The starting design is a 93-residue helical minibinder, modelled with its first two helices lying against a mainly helical face of a YueH family protein from Staphylococcus. All structures and binding outcomes here are computed predictions, not experimental measurements.

Target sequence: MRIRNSAVDRLKIKEVQLAEVERQVYIYKNESERATLIAIPDLEWSMLLPDTQDEQELETELVMHLFTLMDDDDAEHIARQIIQWLQ

Starting binder sequence: SAPEQLRRVMMEVLEQQMAGGPLSEEGKRNLVSIFLRAPRYMMRLLKEAGELSEEMGEELFEVMAEVLAEVGVNAEDYREEYMRILREVLAEN

The predicted pose of the binder on its target:
């Protein structure tokens, strides 16, 4: 029987469209700090999301940080996609 | 509450923007640009929840003003634009 848990289960690499370009989004669960790292390497940006916030608070935090990087519609869209992937 | 959440997020963004030291004048303008977009997002959420009013709008402005004061920016210079945004959101059907 194979062990099913691996480092891959803590790492997700997803793709989003931003300004007609596909960009990777890295999602790392940091269990020791009880937080999730969200990174978009092409934009040289990352943040930590605490695991204790509810979904609406997390979405709002993501959106407002993404305002530093992109237009409002893109920020809201990408934030919602990230929240869905965290589930 | 919405004002408490806005303050927390604005302070986090401010701290991130200041990680390399005090903000330049261009950095301050960029921060204001970001901060004027954040209340609109929260206003829409509050309106959908039936909680947006002119009084709530003023509370959110006061939060923004307190945070901008940390970097020497007078939020009153932006009140007209902020109030335009608030009126637009309040008038949406």
């Amino acid at each position: 029987m194979r062990i099913r848990n691996s480092a891959v289960d803590r790492l997700k690499i997803k793709e989003v469209q931003l300004a007609e370009v596909e960009r990777q989004v890295y999602i790392y669960k940091n269990e020791s700090e009880r937080a999730t790292l969200i990174a978009i390497p092409d934009l040289e940006w990352s943040m930590l999301l605490p695991d204790t916030q509810d979904e609406q608070e997390l979405e709002t935090e993501l959106v407002m940080h993404l305002f530093t990087l992109m237009d409002d519609d893109d920020a809201e869209h990408i934030a919602r996609q990230i929240i869905q992937w965290l589930q | 509450s919405a004002p408490e959440q806005l303050r927390r997020v604005m302070m986090e963004v401010l701290e991130q923007q200041m990680a390399g030291g005090p903000l330049s004048e261009e950095g301050k303008r960029n921060l204001v640009s970001i901060f004027l977009r954040a209340p609109r997002y929260m206003m829409r959420l509050l309106k959908e929840a039936g909680e947006l009013s002119e009084e709530m709008g003023e509370e959110l402005f006061e939060v923004m003003a307190e945070v901008l004061a940390e970097v020497g920016v007078n939020a009153e210079d932006y009140r007209e634009e902020y109030m335009r945004i608030l009126r637009e959101v309040l008038a949406e059907n």

The two helices share a largely nonpolar patch formed by the target's T60, V63, M64, F67 and T68. Around it, binder arginines form salt bridges with the target's E61, D72 and E76. Each step mutates the template, meaning the best design so far, and is judged against it. Mutated positions always belong to the binder.

Step 1 combines Q to L at position 5, L to F at 6, V to A at 13 and R to S at 37. Q5 rests on the target's T60, L6 on M64, and V13 on H65 and T68. R37 lies against F67, hydrogen-bonds to the backbone of F67 and M70, and pairs with D72. The calculation strongly disfavors the set and finds no reliable pose. Serine is too short to replace those links, though any of the mutations could contribute.

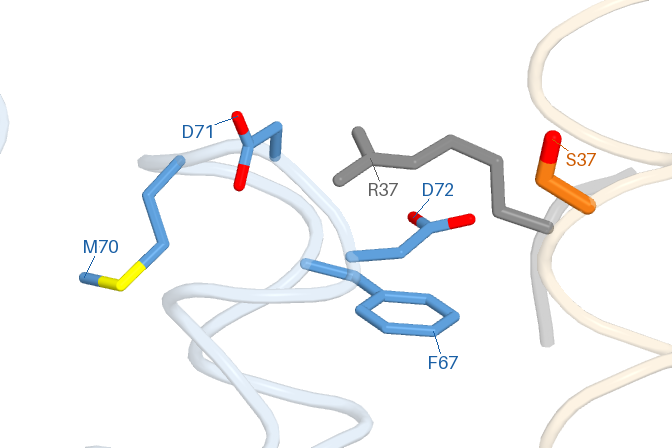
R to S at position 37 near F67, M70 and D72, with the old side chain gray, the new one orange and target residues blue. Only one of the repeated predictions is pictured each time, with dashes for its possible hydrogen bonds; some don't hold up in repeat predictions, and the text doesn't count them.

Step 2 changes R to F at position 8 and R to Q at 37, where the arginines pair with the target's E61 and D72, respectively. This too is strongly disfavored, and the binder's placement becomes uncertain. Losing both positive charges opposite an acidic surface is a plausible cause.

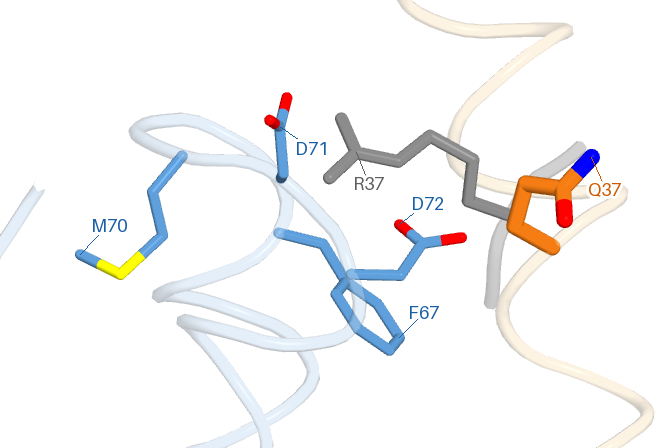
R to Q at position 37, with the target's F67, M70 and D72.

In step 3, R to N at position 44 replaces the salt-bridge partner of the target's E76. The calculation is essentially indifferent, and the template stays. N44 makes no lasting contact, which suggests that the bridge adds little, as is common for ion pairs exposed to water.

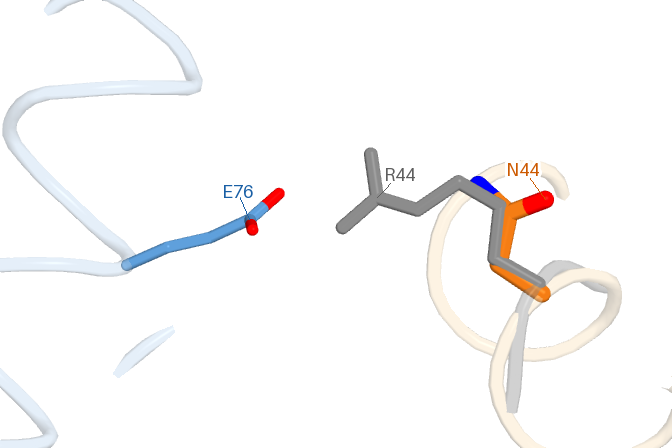
R to N at position 44, with the target's E76.

Step 4 makes L to E at position 6 and M to L at 42, both at residues touching the target's M64. The pair is disfavored, with no dependable binding mode. A carboxylate may sit poorly beside methionine, but its effect cannot be separated from the leucine's.

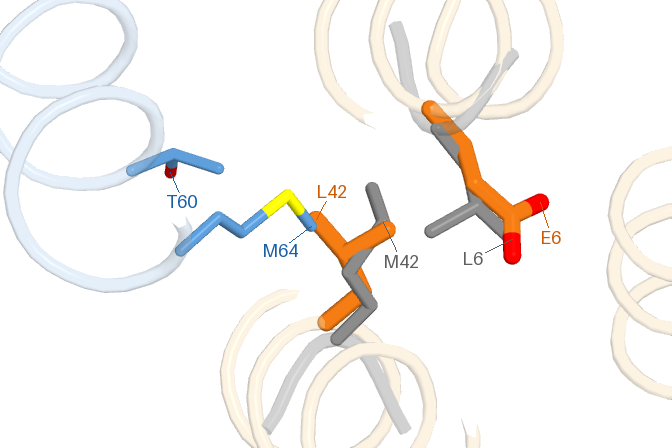
L to E at position 6 and M to L at 42, near the target's T60 and M64.

Step 5 introduces R to L at position 8 and V to L at 9. R8 pairs with the target's E61, while V9 nestles against E61 and M64. The result is heavily disfavored and cannot be docked with confidence. Lost charge pairing, crowding at position 9, or both could be responsible.

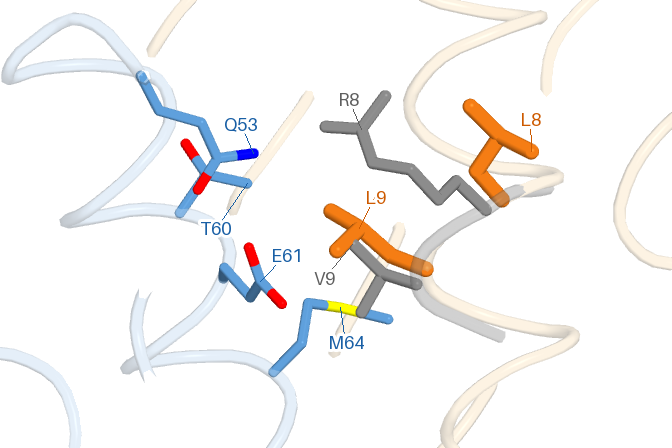
R to L at position 8 and V to L at 9, near the target's E61 and M64.

Step 6 pairs L to H at position 6 with Y to D at 41. L6 meets the target's M64, and Y41 spreads across T60, V63, F67 and E76. The calculation strongly disfavors the variant, leaving its pose unsettled. Both mutations give up nonpolar surface, and aspartate would also bring negative charge toward E76.

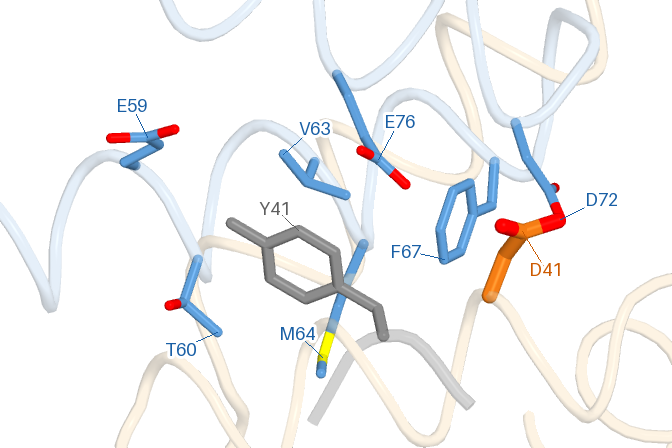
Y to D at position 41, overlaid on the template's pose near the target's T60, V63, F67 and E76.

In step 7, V to I at position 13 accompanies A to N at 38. The valine touches the target's H65 and T68, the alanine M64 and F67. The combination is disfavored, and no clear pose emerges. Isoleucine may be too bulky, or asparagine too polar for its neighbors.

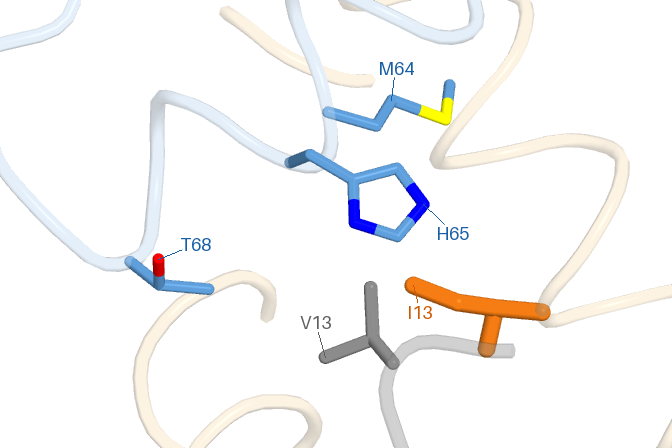
V to I at position 13, overlaid on the template's pose near the target's M64, H65 and T68.

Step 8 is A to F at position 38 alone, where a methyl group faces the target's M64 and F67. It is strongly favored by the calculation and becomes the template. F38 keeps the same partners, while the binder's Q5 now also leans on E61, and its E12 on H65. The ring probably fills space that alanine leaves open, with methionine and phenylalanine offering good surfaces for aromatic packing.

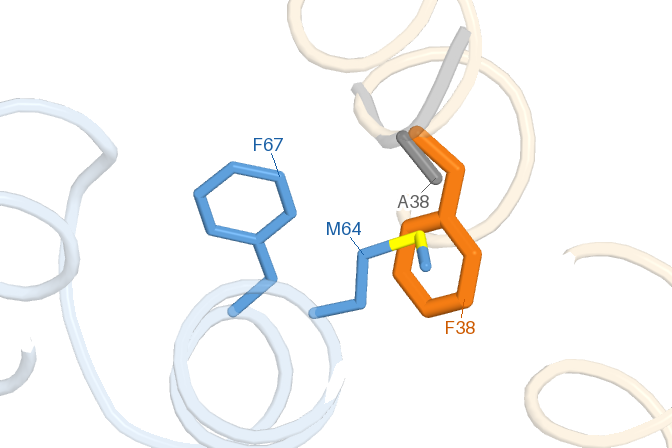
A to F at position 38, with the target's M64 and F67.

Step 9 makes V to I at position 13 by itself, at a residue that now contacts the target's T68. The calculation disfavors it by a wide margin and cannot place the binder reliably. Since the mutation adds only one carbon, the site appears to have little room to spare.

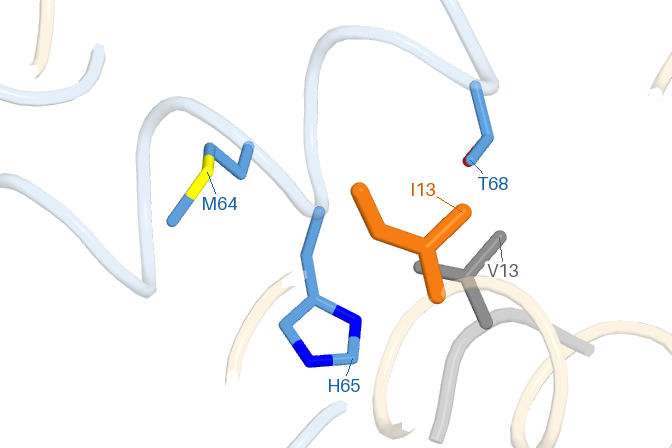
V to I at position 13, overlaid on the template's pose beside the target's H65 and T68.

Step 10 takes R to N at position 8 and R to I at 37. The first arginine pairs with the target's E61, and the second engages F67, M70 and D72. Together the mutations are strongly disfavored, with no trustworthy pose. As in step 2, the likely cost is lost charge pairing, which cannot be apportioned between the sites.

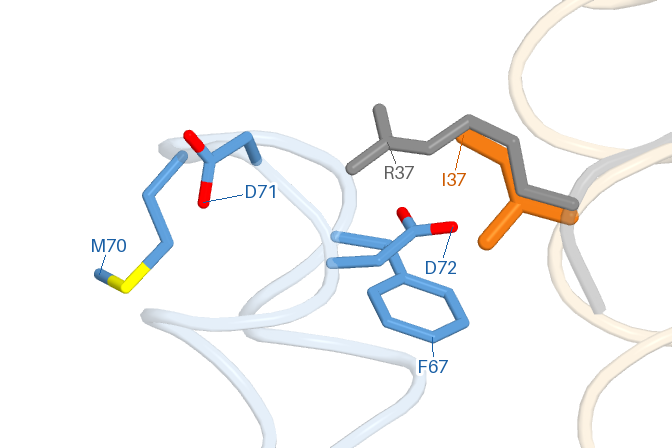
R to I at position 37, overlaid on the template's pose near the target's F67, M70 and D72.

In step 11, I to S at position 34 alters a side chain resting on the target's T68. This is sharply disfavored, and the complex becomes ill-defined. Serine, small and polar, presumably leaves that part of the patch uncovered.

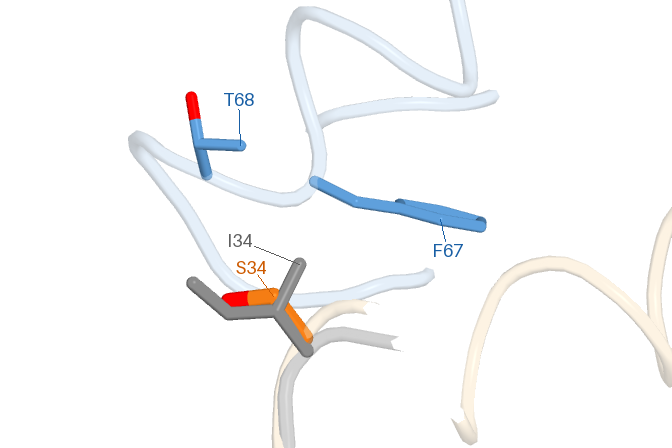
I to S at position 34, with the target's F67 and T68.

Step 12 makes N to R at position 30 and L to D at 46, where neither original residue touches the target consistently. The calculation favors the pair, and both mutations enter the template. The new residues make no persistent contact either, but the binder's R40 gains a salt bridge with the target's D72. That may help, though the contacts do not show how either mutation brings it about.

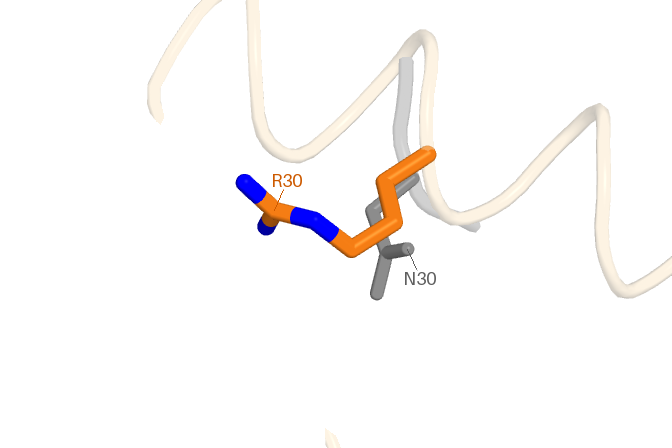
N to R at position 30, with no target residue near enough to be drawn.

Step 13 is R to V at position 37 alone, replacing the residue that links the target's D72 with the backbone of F67 and M70. The mutation is strongly disfavored and yields no convincing pose. Valine has no charge or side-chain hydrogen-bond donor, and every replacement tried here lacks arginine's combination of reach and charge, which the site seems to need.

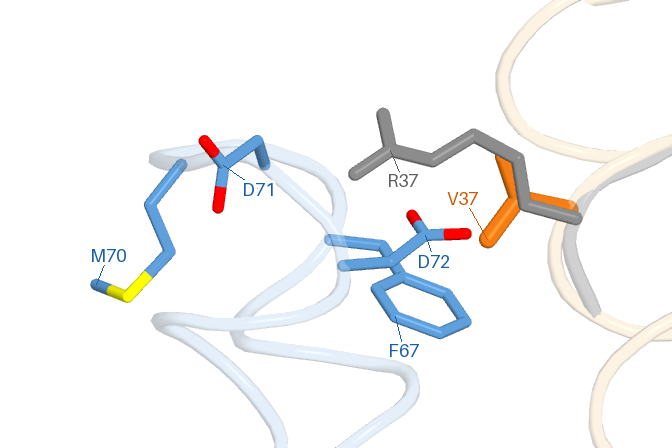
R to V at position 37, overlaid on the template's pose near the target's F67, M70 and D72.

Step 14, F to A at position 38, takes away the ring lying on the target's M64 and F67. The calculation heavily disfavors the reversal. A38 retains only M64. The binder's R37 settles against D71 and D72, but R40 loses its bridge to D72, Q5 leaves E61, and E12 comes close to that like-charged glutamate. The ring apparently helps seat both helices, besides contributing its own surface.

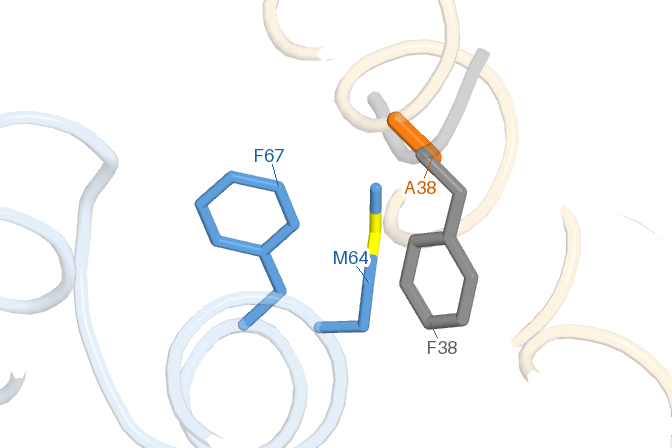
F to A at position 38, with the target's M64 and F67.

Step 15 makes Y to G at position 41, whose ring covers the target's T60, V63, F67 and E76. The variant is strongly disfavored, its position on the target unresolved. Glycine removes all of that side-chain packing and may also weaken the helix.

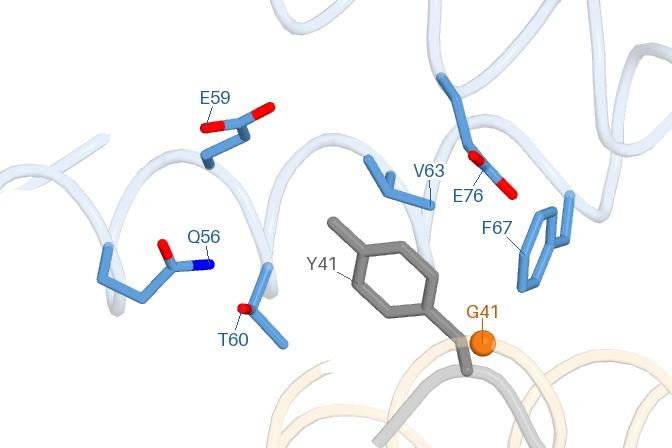
Y to G at position 41, overlaid on the template's pose near the target's T60, V63, F67 and E76.

Step 16 combines Q to F at position 5, E to P at 25, M to Q at 42 and R to Q at 87. Q5 hydrogen-bonds to the backbone of the target's E57 and touches T60 and E61. M42 contacts M64, while E25 and R87 have no regular target partner. The set is favored by the calculation and becomes the template. F5 trades the hydrogen bond for packing along E57, T60 and E61, and Q42 only grazes T60 and M64. The binder's L6 regains M64, V13 shifts from T68 to H65, and E12 again lies near E61. The new ring may account for the gain, but no variant isolates it.

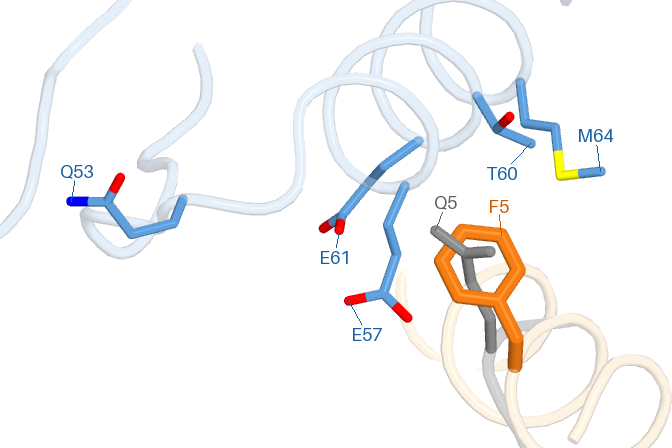
Q to F at position 5, with the target's E57, T60 and E61.

Step 17 makes Q to L at position 16, I to V at 34, Y to W at 41 and L to V at 45. Q16 brushes the target's W45, S46 and H65, I34 sits on F67 and T68, Y41 spans T60, V63, F67 and E76, and L45 meets T60. The calculation strongly disfavors the combination and reaches no firm pose. The valines may leave gaps, or tryptophan may not fit the tyrosine's place.

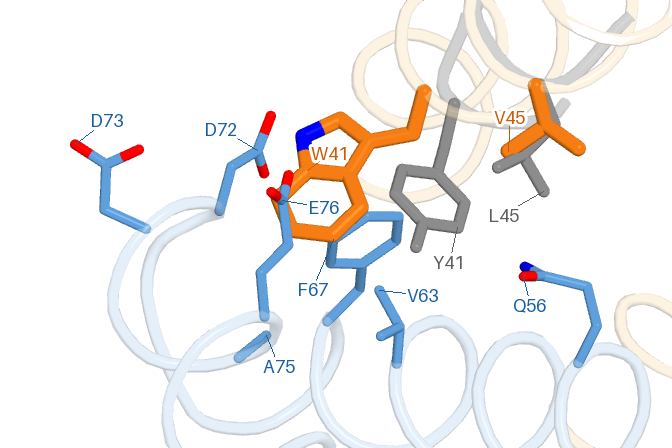
Y to W at position 41 and L to V at 45, overlaid on the template's pose near the target's V63, F67 and E76.

The best design overall is the template from step 16, which carries F5, P25, R30, F38, Q42, D46 and Q87. It is strongly favored over the start, and its interface is predicted with confidence. In this model R30 also hydrogen-bonds to the backbone of the target's T68.

Final binder sequence: SAPEFLRRVMMEVLEQQMAGGPLSPEGKRRLVSIFLRFPRYQMRLDKEAGELSEEMGEELFEVMAEVLAEVGVNAEDYREEYMRILQEVLAEN

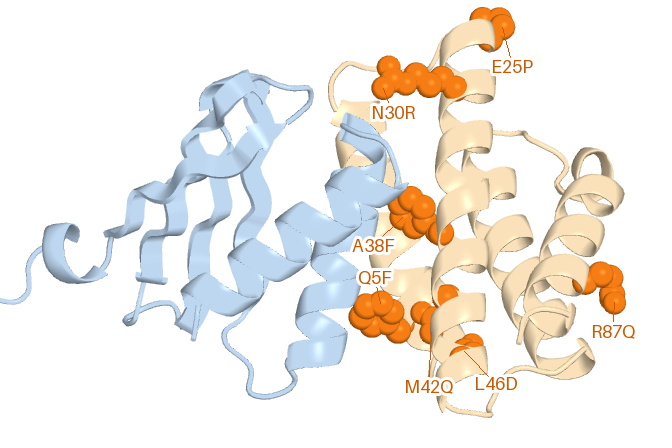
The final complex, with the target pale blue, the binder pale orange and side chains that differ from the start as orange spheres.

Against this target, the predictions favor close nonpolar coverage of the patch around M64 and F67, with positive charge at its acidic edge. Single mutations give the clearest guidance for the binder: phenylalanine at 38 against M64 and F67, tyrosine at 41 across T60, V63 and F67, isoleucine at 34 on T68, a compact valine at 13, and arginine at 37 reaching D72 and the neighboring backbone. Support for F5, L6, R8 and V9 is weaker, because those positions change only alongside others. The bridge from R44 to the target's E76 appears dispensable. The predictions argue against shrinking the side chains at 34, 38 or 41, enlarging the one at 13, or giving up the arginine at 37.